Biochemist: The target is a nitrite reductase/ring-hydroxylating ferredoxin subunit from Alcaligenaceae.

Target sequence: MNELFVAESDQIAEGQRQFIEHEGQQIAVLRVQGELVAYLNICPHQGGPVCEGMLIHKVVDVLDADRCHQGMRFDENTLHIVCPWHGWEFNARTGVSAGAGNWKLRSFPVQEREGKIYVRIL

Starting minibinder: PLSPEEQYAAAIERVPDPKAKAEFRRYRAEWLELARQRGYPPGSPPYDSQFRHMLREARKFIR

Structure prediction before any mutation:
């Protein structure tokens, strides 16, 4: 089991990301709402550099008790990363596609200890 | 015809909710900086694609 040093903890602030190389592929490490996540920088759709896209809050319908549309709002608890090739959205914390289908970003375990961030590669 | 970046800038001004408008302005600024850092020149496919995505989201807030 290999462990790769990524960065000092203070080098990845909220919403920031760092890229590392492993076996000719890029792994992005991001801090999302206080949590560190790591994803392969390959969109499962058609191979685009998904982790180079923006983090945006999920847009949701506001419905009343009768399910009548009352407008739109941002879900401030949910960030999506948006692949810059075709605009596919993935939940930034889980890597799960926001659209139909069963797409998921390839993830890696992340540890933060003693002010340093590491990724485990299997 | 207007570029996706120009269309997005115009759409933001039509968003009536001031909190949402501010959020879309923040996204615009963040994408401009991220695109610069990643080497996506204005008008390139990934540059425009992010603006098209944000434009679709902003339009949901326009009544």
């Amino acid at each position: 089991m290999n462990e790769l040093f990524v960065a000092e903890s203070d080098q990845i602030a909220e919403g920031q990301r760092q890229f590392i190389e492993h076996e000719g592929q890029q792994i992005a490490v991001l801090r999302v709402q206080g949590e560190l996540v790591a994803y392969l920088n390959i969109c499962p759709h058609q191979g685009g550099p998904v982790c180079e896209g923006m983090l945006i809050h999920k847009v949701v319908d506001v419905l009343d008790a009768d399910r009548c549309h009352q407008g739109m709002r941002f879900d401030e608890n949910t960030l999506h990363i948006v692949c810059p090739w075709h605009g596919w959205e993935f939940n930034a914390r889980t890597g799960v596609s926001a659209g139909a289908g069963n797409w998921k970003l390839r993830s890696f375990p992340v540890q933060e200890r003693e002010g340093k961030i590491y990724v485990r590669i299997l | 015809p207007l570029s996706p970046e120009e269309q997005y800038a115009a759409a933001i001004e039509r968003v009536p909710d001031p909190k949402a408008k501010a959020e879309f302005r923040r996204y615009r600024a963040e994408w401009l900086e991220l695109a610069r850092q990643r080497g996506y020149p204005p008008g390139s496919p990934p540059y425009d694609s992010q603006f098209r995505h944000m434009l679709r989201e902003a339009r949901k807030f326009i009544r």

Structural biologist: All the structures and binding outcomes here are computational predictions, and none has been measured.

Biochemist: Take L34T, in the binder's second helix. Leu34 only grazes the target's Arg17, Glu52, Gly53 and Met54. What does threonine do?

Structural biologist: Computed binding goes down. Thr34 keeps just a faint contact with target Glu52, and the binder's Glu57 loses target Val59. The shorter, more polar side chain probably covers this edge of the site less well.

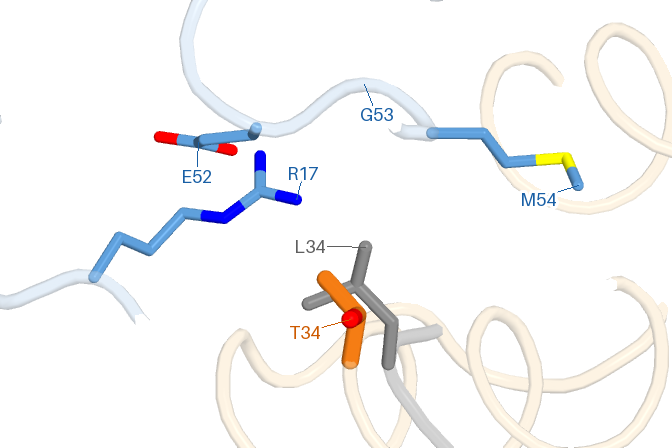
L34T beside target Arg17, Glu52, Gly53 and Met54, with the old side chain in gray, the new one in orange and target residues in blue. The close-ups each come from a single predicted structure, whose polar contacts are dashed; the discussion ignores those that don't recur across predictions.

Biochemist: Binder Tyr40, in a loop, lies against target Glu52 and hydrogen bonds to it. What about Y40K?

Structural biologist: It ranks about level, so the parent sequence, our best so far, stays. Lys40 forms a salt bridge with Glu52, apparently an even trade for the ring contact and hydrogen bond.

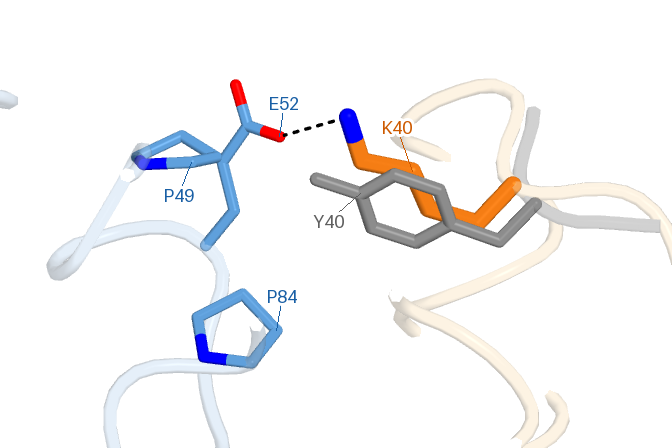
Y40K with target Pro49, Glu52 and Pro84.

Biochemist: Now E23K, F24V and F61Q together. Glu23 and Phe24, in helix 2, touch target Phe74, while Phe61, in helix 3, rests against target Val59, Met72, Arg73 and Phe74.

Structural biologist: Computed binding is essentially unchanged, and the variant is not kept. All three new residues touch Phe74. Lys23 adds a hydrogen bond to target His57 and a salt bridge to target Glu76, but Gln61 gives up the rest of phenylalanine's contacts. Gains and losses may cancel, though the replacements cannot be judged separately.

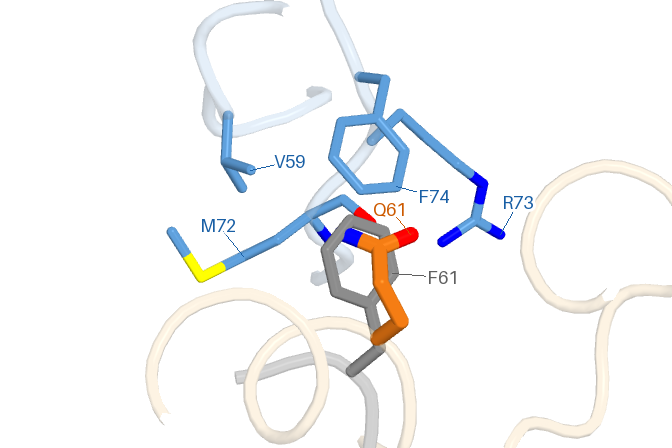
F61Q with target Val59, Met72, Arg73 and Phe74.

Biochemist: Pro46, in the binder's third helix, sits against target Pro84. How does P46Y fare?

Structural biologist: It ranks lower. Tyr46 keeps Pro84 and also reaches target Trp85, with a hydrogen bond, so the contacts do not explain the drop. Proline's rigidity may help shape this end of the helix.

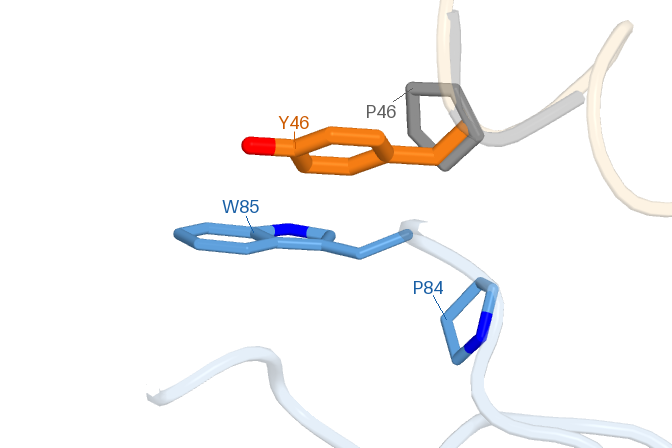
P46Y with target Pro84 and Trp85.

Biochemist: Consider F24I, Y27L and W31F, all in helix 2. Phe24 touches target Phe74, and Trp31 touches target Met54. Tyr27 spans target Met54, Ile56 and Phe74 and hydrogen bonds to the backbone of His57.

Structural biologist: This variant is expected to reduce affinity sharply. Ile24 still meets Phe74, but Leu27 retains only Ile56, and Phe31 has no consistent contact with the target. Shrinking these side chains together probably uncovers a hydrophobic patch, although no single replacement can be blamed.

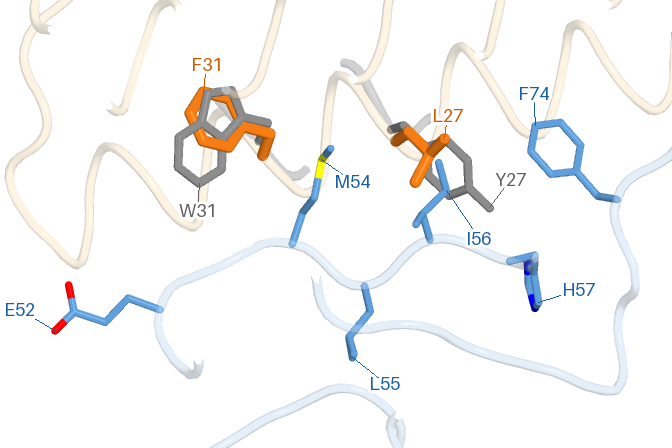
Y27L and W31F with target Glu52, Met54, Leu55, Ile56, His57 and Phe74.

Biochemist: What about F61Y? That adds a hydroxyl to the ring lying against target Val59, Met72, Arg73 and Phe74.

Structural biologist: Computed binding falls. Tyr61 hydrogen bonds to the backbone of Met72 but loses Arg73. Further away, binder Ser49 and Gln50 lose hydrogen bonds to the backbones of target Trp85 and Cys83. Accommodating the hydroxyl may shift helix 3.

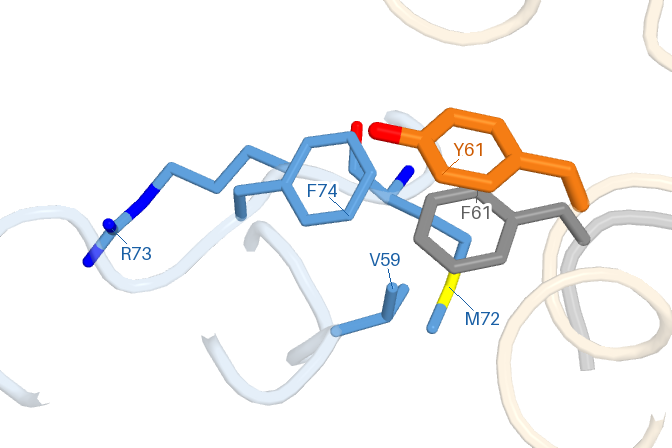
F61Y with target Val59, Met72, Arg73 and Phe74.

Biochemist: Suppose Y27V is the only replacement, at the tyrosine that contacts target Met54, Ile56, Phe74 and the His57 backbone.

Structural biologist: The variant ranks below the parent sequence. Val27 still touches Met54 and Ile56, but loses Phe74 and the hydrogen bond. Valine is probably too short to span the patch, and its branching is also poorly suited to a helix.

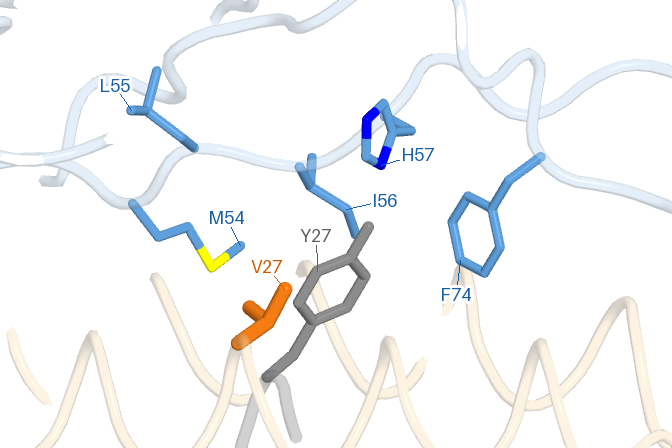
Y27V with target Met54, Leu55, Ile56, His57 and Phe74.

Biochemist: Binder Glu57, in helix 3, touches target Val59 and sits close to the negative charge of target Glu89. What happens with E57L?

Structural biologist: Computed binding goes up, and this becomes the parent sequence. Leu57 keeps the Val59 contact, while the binder's His53 and Met54 pick up target Gly87 and Ile56, respectively. The likely benefit is that charge repulsion disappears and a nonpolar side chain now faces a nonpolar neighbor.

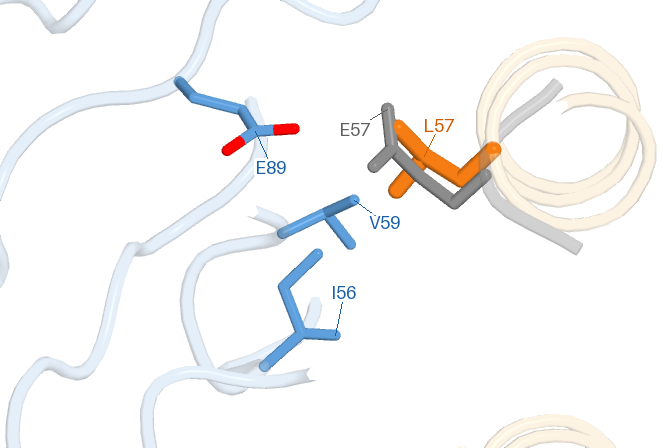
E57L with target Ile56, Val59 and Glu89.

Biochemist: And F61Y with Leu57 in place? Phe61 still contacts target Val59, Met72, Arg73 and Phe74.

Structural biologist: It ranks far lower. Tyr61 keeps those neighbors and hydrogen bonds to the backbones of Arg73 and Phe74, while binder Gln50 loses its bond to the backbone of target Met54. The local contacts do not account for so large a fall, but in both backgrounds tyrosine seems to disturb the helix further along.

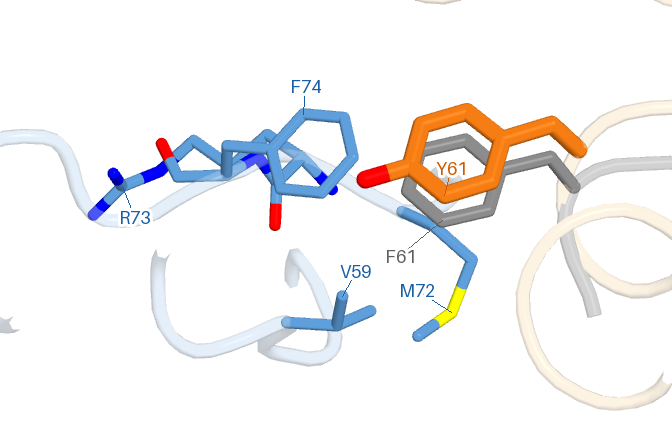
F61Y in the Leu57 background, with target Val59, Met72, Arg73 and Phe74.

Biochemist: The binder's Leu57 rests on target Val59. What does L57F do?

Structural biologist: It is expected to reduce affinity. Phe57 reaches target Ile56, Val59, Val82 and Glu89, but binder His53 loses its contact and hydrogen bond with Glu89, and binder Gln50 loses Val82. The ring seems to gain its contacts by crowding out its neighbors.

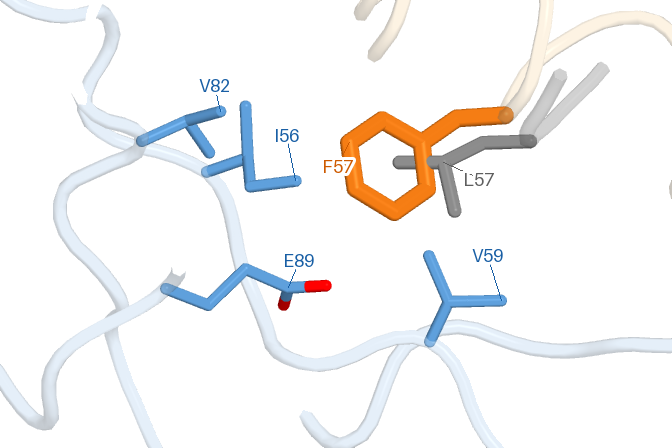
L57F with target Ile56, Val59, Val82 and Glu89.

Biochemist: And L57M, exchanging that same leucine on target Val59 for an unbranched chain?

Structural biologist: Computed binding drops steeply. Met57 touches target Ile56 instead of Val59, and the binder's Met54 loses both Met54 and Ile56 of the target. Being hydrophobic is apparently not enough here, and leucine's compact shape may hold the surrounding side chains in place.

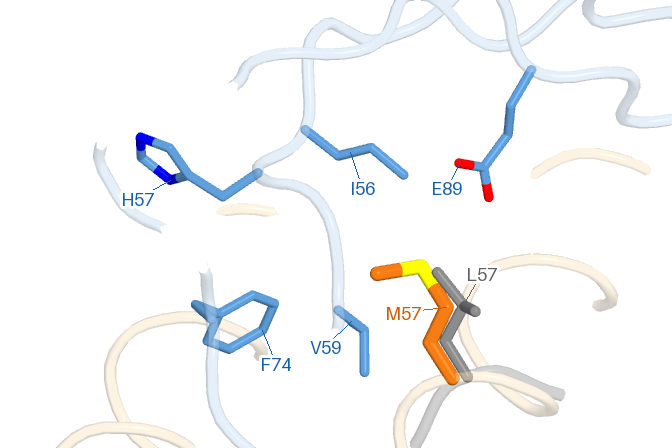
L57M with target Ile56, His57, Val59, Phe74 and Glu89.

Biochemist: Binder Arg38, in helix 2, lies against target Phe19 and Glu52, and in the starting design it formed a salt bridge with Glu52. How does R38F compare?

Structural biologist: It ranks higher and is carried forward alongside E57L. Phe38 touches the same residues, so the contacts alone do not explain the gain. An aromatic ring may suit Phe19 better than a flexible, charged chain does, and the salt bridge was already absent in the parent sequence.

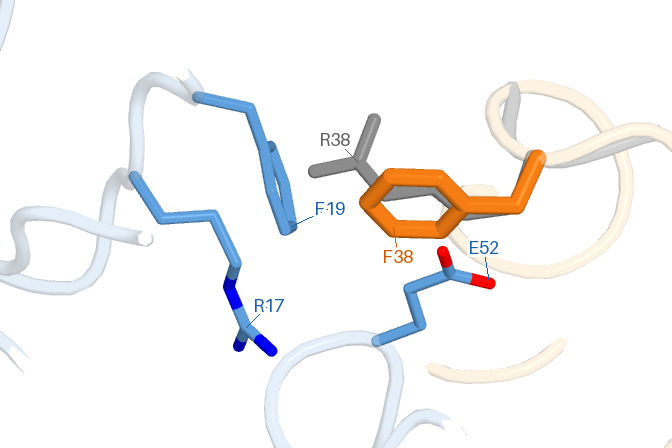
R38F with target Arg17, Phe19 and Glu52.

Biochemist: What about Y27M? Here the binder's Tyr27 covers target Met54, Ile56 and Phe74 and hydrogen bonds to both the backbone and side chain of His57.

Structural biologist: Computed binding holds about steady, so tyrosine stays. Met27 loses the hydrogen bonds and target Met54 but keeps Ile56 and Phe74. Neither valine nor leucine reached Phe74, which suggests that nonpolar reach matters more here than hydrogen bonding.

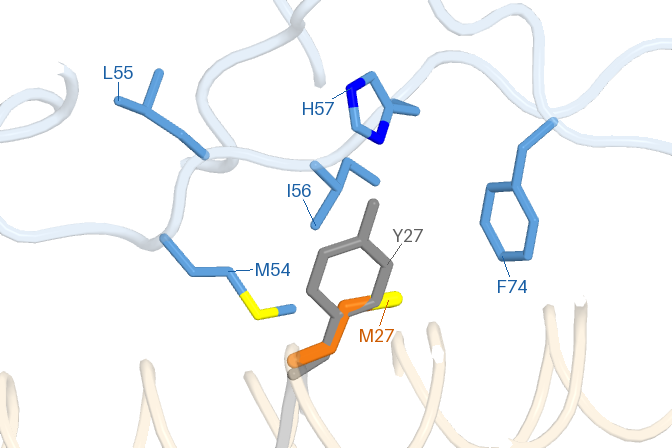
Y27M with target Met54, Leu55, Ile56, His57 and Phe74.

Biochemist: Take L34M, F38Y and S49H together. Leu34 now touches target Met54, and Phe38 touches target Phe19 and Glu52. Ser49, in helix 3, hydrogen bonds to the backbones of target Pro84 and Trp85.

Structural biologist: The combination ranks lower. Met34 adds target Gly53, and Tyr38 keeps the same partners. His49 leans on Trp85 and bonds to its backbone, but the bond to Pro84 goes, as does binder Gln50's to the backbone of target Cys83. Histidine may be bulky for this loop, though any of the replacements could be responsible.

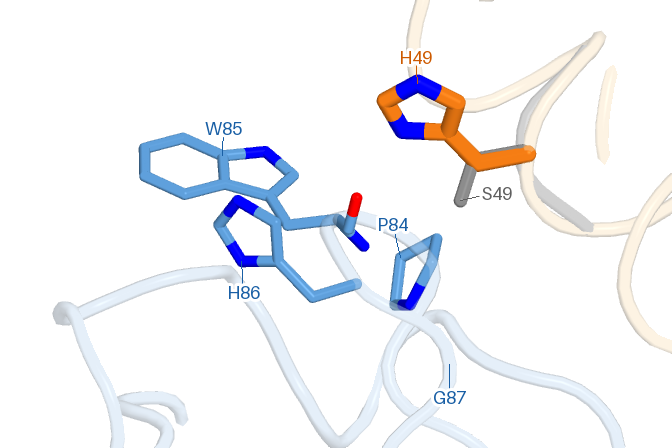
S49H with target Pro84, Trp85, His86 and Gly87.

Biochemist: Ala20, in the binder's second helix, only brushes target Phe74. What comes of A20L?

Structural biologist: Computed binding goes down. Leu20 makes firmer contact with Phe74, but binder Phe61 loses its own contact with that ring. The two side chains may compete for the same surface.

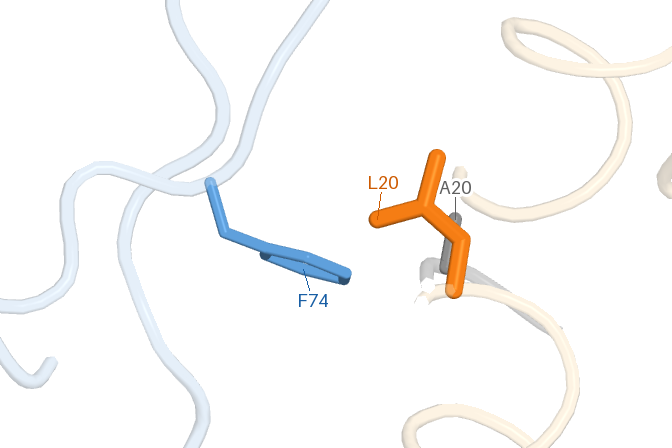
A20L with target Phe74.

Biochemist: Now E23K, P45R and S49G. Glu23 currently touches target Phe74 and hydrogen bonds to target His57. Pro45, in helix 3, skims target Pro84, and Ser49 bonds to the backbones of Pro84 and Trp85.

Structural biologist: Together they are expected to enhance affinity, and all three enter the parent sequence. Lys23 keeps glutamate's contacts and adds a salt bridge to target Glu76. Arg45 lies against Trp85, while Gly49 makes only light contact with that loop. Binder Trp31 gains Pro84 and binder Pro46 gains Trp85, although Gln50 and His53 lose some hydrogen bonds to the target backbone. Charge pairing and a closer fit to the loop may both help, but the credit belongs to the set.

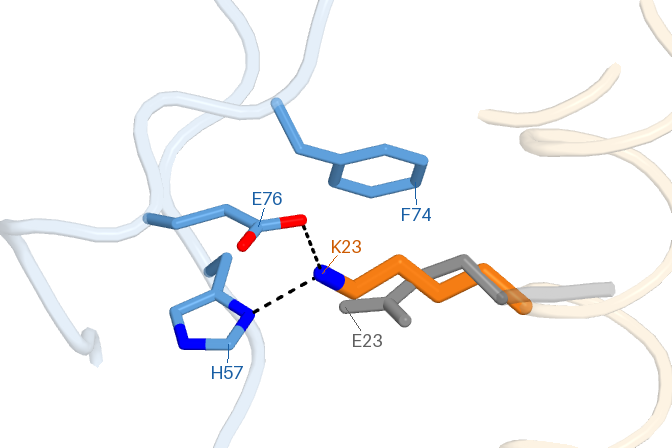
E23K with target His57, Phe74 and Glu76.

Biochemist: With binder Arg45 against target Trp85, what does R45F do?

Structural biologist: The ranking is much the same, so arginine stays. Phe45 touches Trp85 and target His86, while binder Glu30 loses target Met54 and binder Tyr40 no longer lies against target Glu52. Either a flat guanidinium group or an aromatic ring seems able to cover the tryptophan.

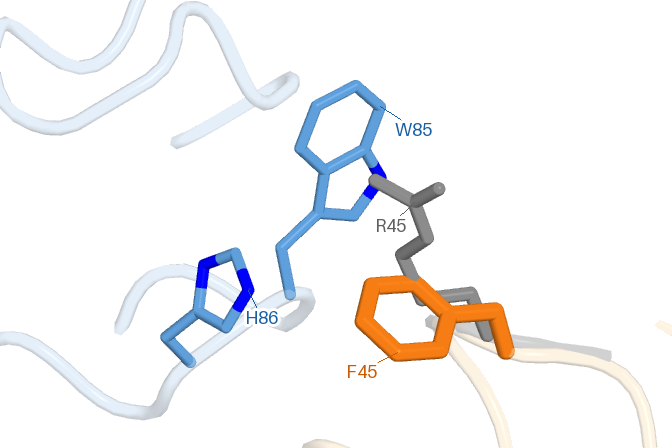
R45F with target Trp85 and His86.

Biochemist: Which design comes out best overall?

Structural biologist: The one carrying E23K, R38F, P45R, S49G and E57L. It ranks far higher than the starting design, and its interface is predicted with confidence.

Final sequence: PLSPEEQYAAAIERVPDPKAKAKFRRYRAEWLELARQFGYPPGSRPYDGQFRHMLRLARKFIR

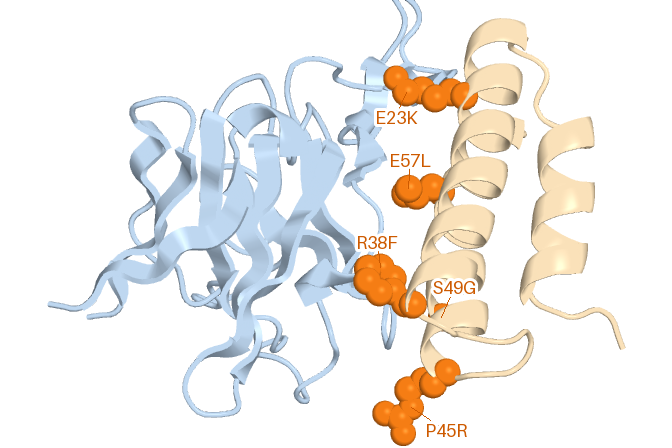
The final complex, with the target in pale blue, the binder in pale orange and the side chains that differ from the start as orange spheres.

Biochemist: So what does this target want from a binder?

Structural biologist: The predictions favor well-fitted nonpolar cover over target Met54, Ile56, Val59 and Phe74. On the binder, that means a long side chain such as tyrosine or methionine at 27, leucine at 57 and phenylalanine rather than tyrosine at 61, supported by Phe24, Trp31 and Leu34. Phenylalanine at 38 suits target Phe19, and tyrosine or lysine at 40 can partner target Glu52.

Around target Pro84 and Trp85, they favor proline at 46 and accept arginine or phenylalanine at 45. Lys23, paired with target Glu76, and Gly49 are favored only as part of a combination with Arg45. Binder Gln50 and His53 supply hydrogen bonds to the target's Met54 backbone and Glu89, respectively, though neither was varied.

They argue against an acidic residue at 57 near target Glu89, short side chains at 27 and 34, and added bulk at 20, 46 or 57. Extra contacts often come with lower computed binding here, especially when a neighboring residue loses its own.